Nanobody design against a Wohlfahrtiimonas hemerythrin domain protein

The target is a hemerythrin domain-containing protein from Wohlfahrtiimonas, possibly a single domain of it. The site is largely helical, with acidic residues (E9, E50, D54, E61), hydrophobic ones (F10, L55, I58, W118), and loop residues such as R6 and E122. All structures and binding effects here are inferred by computation, not observed.

Target sequence: MKRDPRLIEFSREHHSALKLGLLIKNSDDLPLLIKEIKKAKGMLLNHFAEEETDLLSIMNEMNSPNLVAQFESDHKQLRAYLHQSELALDDVKAFGALLTSHSRFEEKELFQAIQAYWAETETGNQ

Starting nanobody: QVQLVESGGSLVQPGGSLRLSCAASGRISYVNVMGWFRQAPGKEREFVAAIRLSDGSTNYADSAKGRFTLSRDNTKNTVYLQMNSLKPDDTAVYYCAAGFRSANPELEERYDYWGQGTQVTVSS

Modelled complex:
């Protein structure tokens, strides 16, 4: 399915997040992982905030409370990891796993649902 | 897929006021931010002001703060730029722009749709 232009930049950010998630999965080098997470922190925090600002009202119009609940819960947990001053390796691994599953949730479930909603409500504009 | 039509550009004396309008039509759901940019002869286009349509929050360039006010109508598909205390340095073609992603609204890459521009000339 072609990504809607309104979501393309968010999807590019998901690809970056998935790359970080893969690095975390494949490495036990804690100093390296902390460095890479710190490099990504600003982009990730901006990504979560901008999705909330620009997409949450659309998700509420869709009347999809399970998608909204997962979206908000994942963002809350990911922010909690990013704001911890110290992360043990187990915390880093949990963060990476959640970042991966969240990014896939958005690409494969949330964004697909948003695009279906837009296609249904904008049919006269095709 | 979104059309933007600017109006209100004119010749005005220094110290005068002018109100620009920009109406968006077409796929309005594609638009969550509308902004104004301007380009003076021989200069690069620069950000003036932007408004997020979902909540009405505004952002202004330093050159516009205190003199220009950006507002929207209740339907959120038309925006107005009120320009007061106009100076010769405000002479430019003013472009309306529209996009979806509303953060960092000073960046031209946020805007997928552009009007053709309206000329503002401040001269005695």
């Amino acid at each position: 399915m072609k990504r809607d232009p309104r979501l393309i930049e968010f999807s590019r950010e998901h690809h970056s997040a998935l790359k970080l998630g893969l690095l975390i999965k494949n490495s036990d080098d804690l100093p390296l992982l902390i460095k890479e997470i710190k490099k990504a922190k600003g982009m990730l925090l901006n990504h979560f905030a901008e999705e909330e600002t620009d997409l949450l009202s659309i998700m509420n119009e869709m009347n999809s409370p399970n998608l909204v609940a997962q979206f908000e819960s994942d963002h809350k947990q990911l922010r909690a990891y990013l704001h911890q001053s110290e992360l043990a390796l187990d915390d880093v691994k949990a963060f990476g796993a959640l970042l991966t599953s969240h990014s896939r949730f958005e690409e494969k479930e949330l964004f697909q649902a948003i695009q279906a909603y837009w296609a249904e409500t904008e049919t006269g504009n095709q | 897929q979104v059309q933007l039509v600017e109006s209100g550009g004119s010749l005005v004396q220094p110290g005068g006021s002018l109100r620009l309008s920009c109406a968006a039509s077409g796929r309005i759901s594609y638009v969550n931010v509308m902004g104004w940019f301007r380009q003076a002869p021989g200069k690069e286009r620069e950000f003036v002001a932007a408004i997020r349509l979902s909540d009405g929050s505004t952002n202004y360039a330093d050159s516009a703060k205190g003199r220009f006010t950006l507002s929207r109508d209740n339907t959120k598909n038309t925006v107005y730029l009120q320009m007061n205390s106009l100076k010769p340095d405000d002479t430019a073609v003013y472009y309306c722009a529209a996009g979806f992603r509303s953060a960092n609204p000073e960046l031209e890459e946020r805007y997928d749709y552009w009007g053709q521009g309206t000329q503002v000339t401040v001269s005695s």

Numbering runs sequentially along each chain, not by an antibody scheme. Edits are always to the binder, and each mutant is made from the running best and compared with it.

1. In the V31I, A103F mutant, predicted recognition of the target is better. In CDR3, A103 touches only target E50, while the larger phenylalanine also covers T53. Binder R101 trades its salt bridge to target E13 for one to D54. Position 31 in CDR1 has no stable contact before or after, so the ring is the likelier cause, though it is not tested alone. Both edits are carried forward.

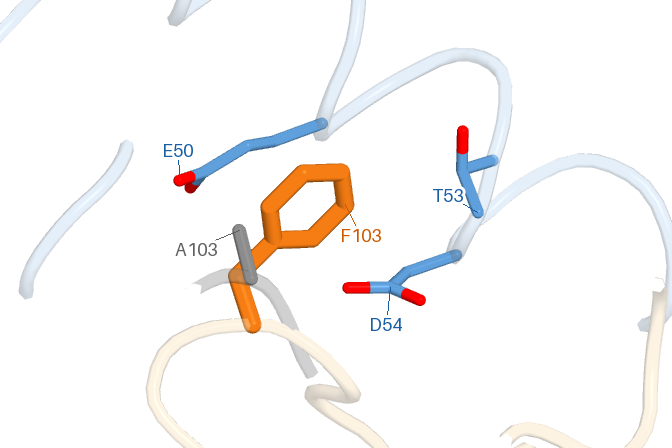
A103F beside target E50, T53 and D54, with the old side chain gray, the new one orange and target residues blue. Only one of the repeated predictions is pictured each time, with dashes for its possible hydrogen bonds; only those that persist from model to model count as bonds in the text.

2. The R52G, S54D mutant is predicted to bind far worse. Both edits are in CDR2, where R52 rests against target T53 and S54 grazes it. No reliable pose emerges, but removing a positive charge and adding a negative one plausibly suits this acidic helix poorly.

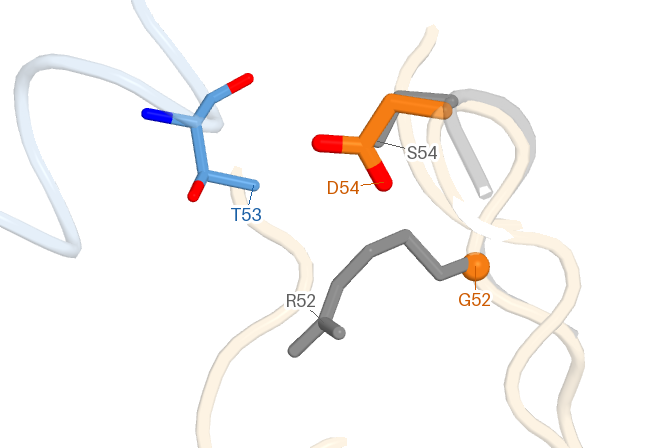
R52G and S54D near target T53, overlaid on the earlier pose.

3. Modeled next are R101Y and F103N in CDR3, and they appear to impair binding severely. R101 forms salt bridges with target E9, E50 and D54 and lies against F10. Tyrosine cannot supply that charge, and asparagine offers less surface than F103 to target E50 and T53. The mutant cannot be placed with confidence.

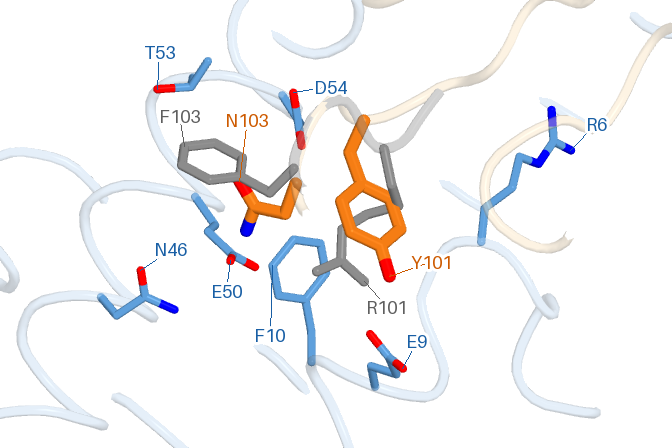
R101Y and F103N near target E9, F10, E50, T53 and D54, overlaid on the earlier pose.

4. With R101H and F103Y, predicted recognition is far poorer, and the pose is uncertain. Tyrosine keeps the ring at 103, so suspicion falls on histidine, which is shorter than arginine and mostly neutral, a poor partner for three target carboxylates.

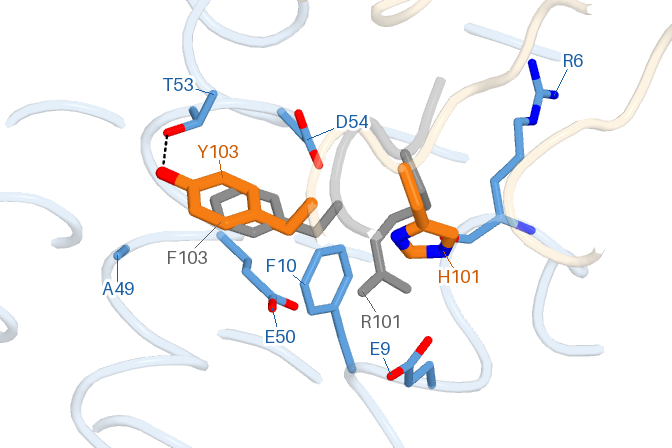
R101H and F103Y with target E9, F10, E50, T53 and D54.

5. The Y30L, S54G, F103M, D112S mutant is expected to bind about as well. In the running best, Y30 in CDR1 lies against target I58, W118 and E122 and hydrogen bonds to T121. In the mutant the pose shifts, L30 meets target R6 instead, and binder R27 and S29 lose target E61. M103 covers target A49, E50 and T53, while positions 54 and 112 give up only marginal contacts. Gains and losses seem to balance, and none of the edits is kept.

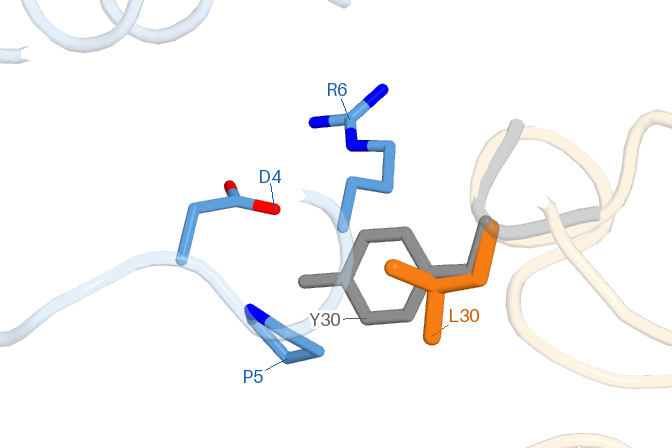
Y30L near target D4, P5 and R6, with the old binder overlaid on the new pose.

6. F100M, modeled alone, appears to weaken binding greatly. F100 in CDR3 nestles among target R6, D54, L55, I58 and W118, and with methionine no dependable pose is found. Hydrophobicity alone seems insufficient, and the pocket probably needs the flat, rigid shape of phenylalanine.

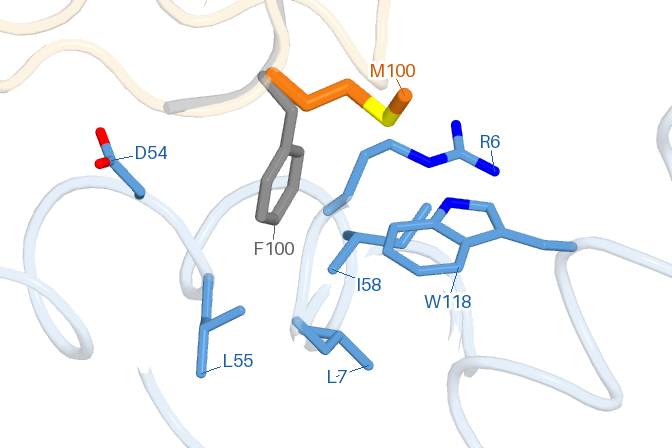
F100M among target R6, L7, D54, L55, I58 and W118, overlaid on the earlier pose.

7. In the S29N, Y30L mutant, computed recognition improves. N29 keeps the hydrogen bond to target E61, but L30 only brushes I58 and gives up the other tyrosine contacts. Binder N32 and F103 now pack against target D54, and N32 exchanges its earlier hydrogen bonds for one to the D54 backbone. The contacts do not clearly explain the gain. Both edits join the running best.

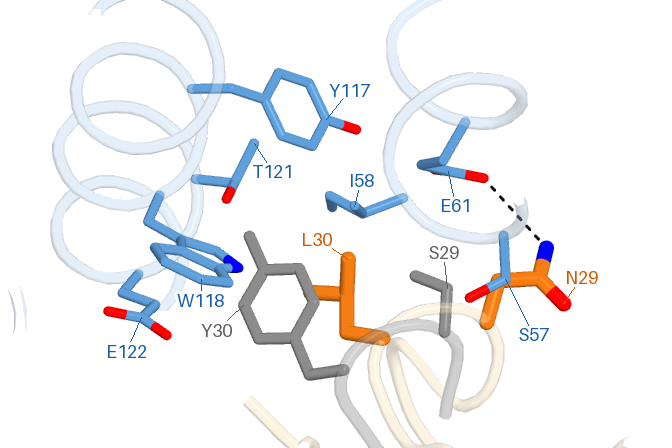
S29N and Y30L near target I58, E61, W118, T121 and E122.

8. The L30Y, S54R, E106G, E109G mutant is predicted to bind much worse, with no trustworthy pose. L30 and S54 touch the target only lightly, and neither CDR3 glutamate holds a contact. Tyrosine has already been accommodated at 30, so a loop loosened by two glycines or a bulky arginine at 54 is a likelier cause.

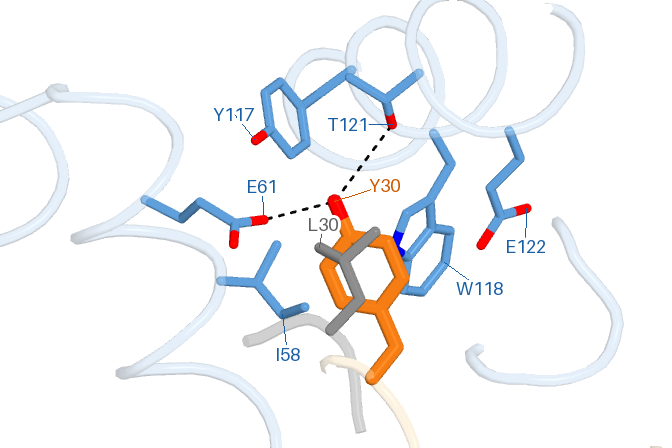
L30Y near target I58, E61, W118, T121 and E122.

9. Modeling R27N with F100W suggests a large loss of binding. R27 in CDR1 has a salt bridge to target E61 and a hydrogen bond to Y117, whereas N27 only touches Q126. W100 keeps target R6 and W118 but loses L55 and I58. The pose shifts, and binder N32 and R101 let go of target D54. Tryptophan may be too large for the pocket, though the lost charge at 27 could also contribute.

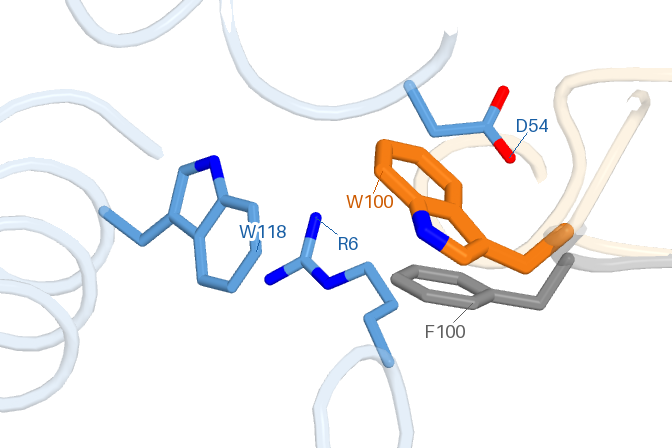
F100W near target R6, D54 and W118, with the old binder overlaid on the new pose.

10. With S54K alone, predicted recognition is much poorer. Where serine grazes target T53, lysine hydrogen bonds to its backbone and to S57. However, binder N32 and F103 no longer pack on target D54, and R101 loses its salt bridge there. In this setting, new bonds at the edge seem to come at the expense of the center.

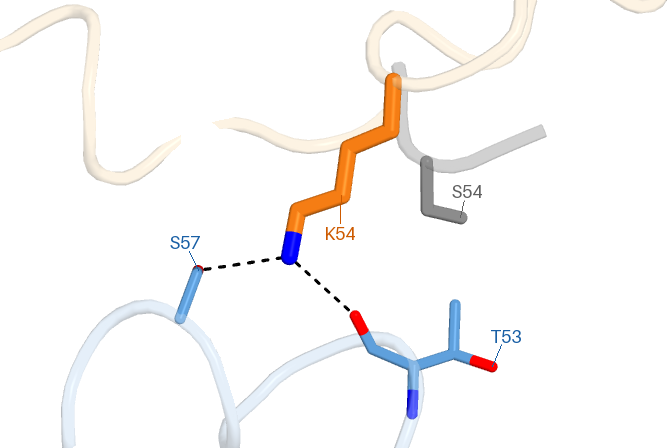
S54K beside target T53 and S57.

11. The N29S, L30Y, S54K, E109S mutant is predicted to bind better. S29 keeps the bond to target E61 and also packs against it, while Y30 recovers I58, W118, E122 and T121. K54 now bonds to the backbone of target E52 and lies on T53, and the contacts to target D54 survive. Position 109 makes no stable contact, though removing an acid may ease repulsion. The effect of lysine at 54 apparently depends on the other residues present. All four edits are carried forward.

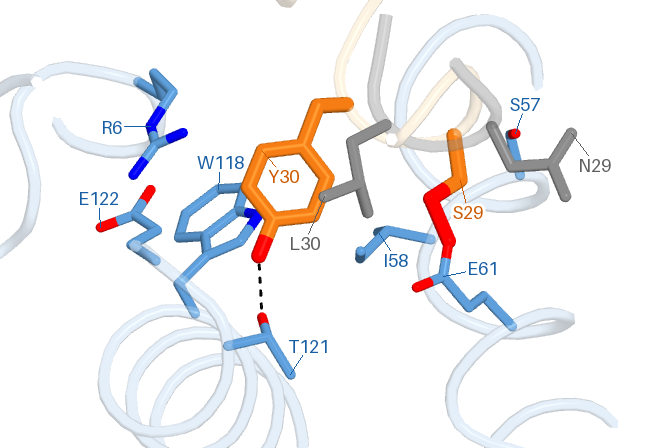
N29S and L30Y near target I58, E61, W118, T121 and E122.

12. The single edit Y30W appears to enhance modeled binding. Tryptophan keeps target I58 and W118, gives up T121 and E122, packs on E61, and adds backbone hydrogen bonds with S57 and E61. Binder R27, D112 and Y113 gain contacts with target Y117, R6 and E122, respectively. The broader ring probably seats CDR1 better against the helix. This mutant becomes the running best.

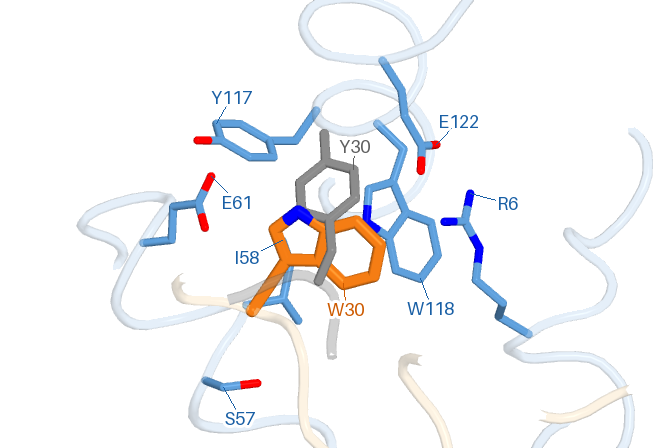
Y30W among target S57, I58, E61, W118 and E122.

13. In the F100Y, F103I, R110M, Y113W mutant, computed recognition is far poorer, and no convincing pose forms. These CDR3 edits put a hydroxyl into the F100 pocket, remove the ring over target E50, T53 and D54, drop a salt bridge to target E9, and replace the tyrosine bonded to target E122. Any of these could be responsible.

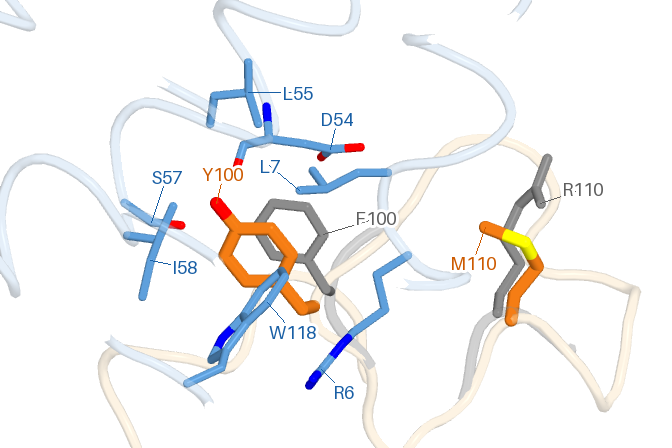
F100Y and R110M with target R6, L7, D54, L55, I58 and W118, overlaid on the earlier pose.

14. The R101N, Y113L mutant is expected to bind far worse and has no reliable pose. Asparagine cannot form the salt bridges to target E9, E50 and D54, and leucine cannot hydrogen bond to E122. The arginine is probably the greater loss, although it is never replaced alone.

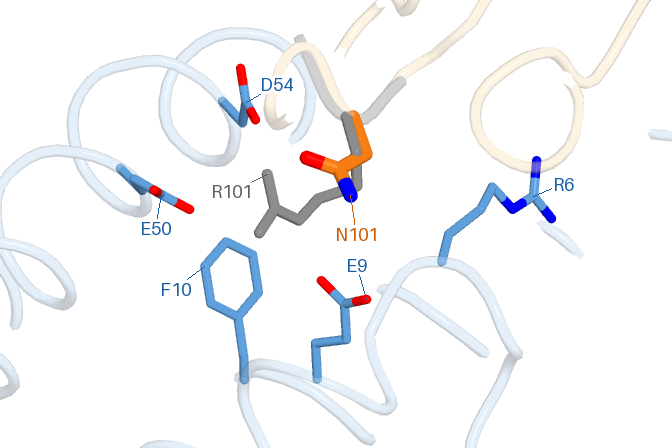
R101N near target E9, F10, E50 and D54, overlaid on the earlier pose.

15. Modeled together, F100W, S102N, F103L and R110D appear to impair binding heavily, leaving the pose unresolved. S102 holds target D54 through both backbone and side chain, and asparagine may not fit that arrangement. The other edits may crowd the F100 pocket, reduce cover over target T53, and put an acid where arginine pairs with target E9.

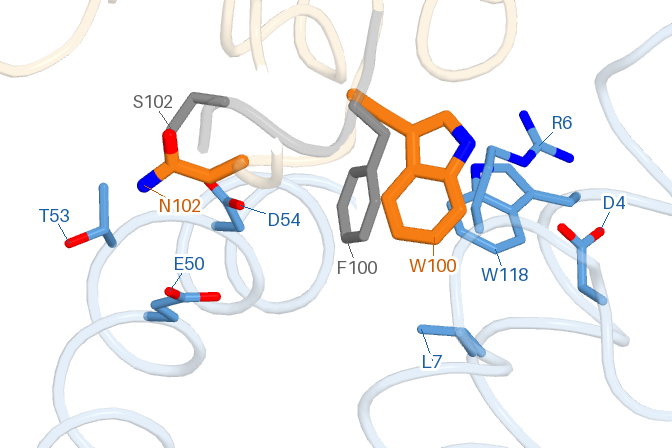
F100W and S102N near target R6, L7, T53, D54 and W118, overlaid on the earlier pose.

The best design overall is mutant 12, which differs from the start by Y30W, V31I, S54K, A103F and E109S. It is predicted to bind far better than the starting nanobody, and its interface is modeled with confidence.

Final nanobody: QVQLVESGGSLVQPGGSLRLSCAASGRISWINVMGWFRQAPGKEREFVAAIRLKDGSTNYADSAKGRFTLSRDNTKNTVYLQMNSLKPDDTAVYYCAAGFRSFNPELESRYDYWGQGTQVTVSS

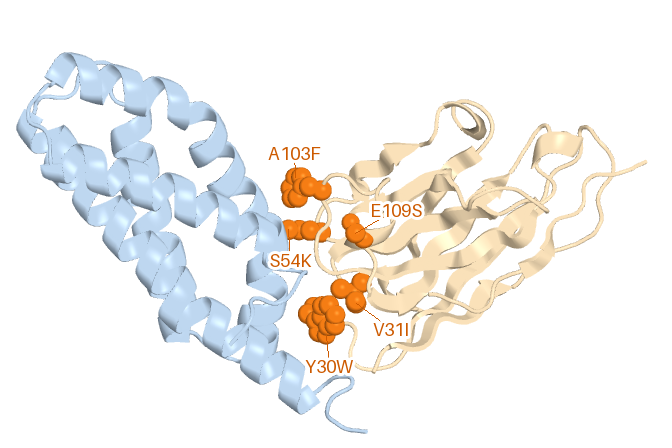
The final complex, with the target pale blue, the binder pale orange and side chains that differ from the start as orange spheres.

The predictions favor a CDR3 with phenylalanine at 100, in the pocket of target R6, L7, L55, I58 and W118, and arginine at 101, among target E9, E50 and D54. Beside them, the best design has serine at 102 bonded to target D54, phenylalanine at 103 covering E50 and T53, and arginine at 110 paired with E9. In CDR1 they favor tryptophan at 30 against target I58 and W118, with arginine at 27 and a small polar residue at 29 engaging E61. In CDR2, R52 and K54 lie along target T53, but the lysine is favored only in combination with other edits. The models argue against replacing F100 and, less directly, against losing the arginines, adding acids opposite the acidic surface, or gaining peripheral contacts that loosen the hold on target D54.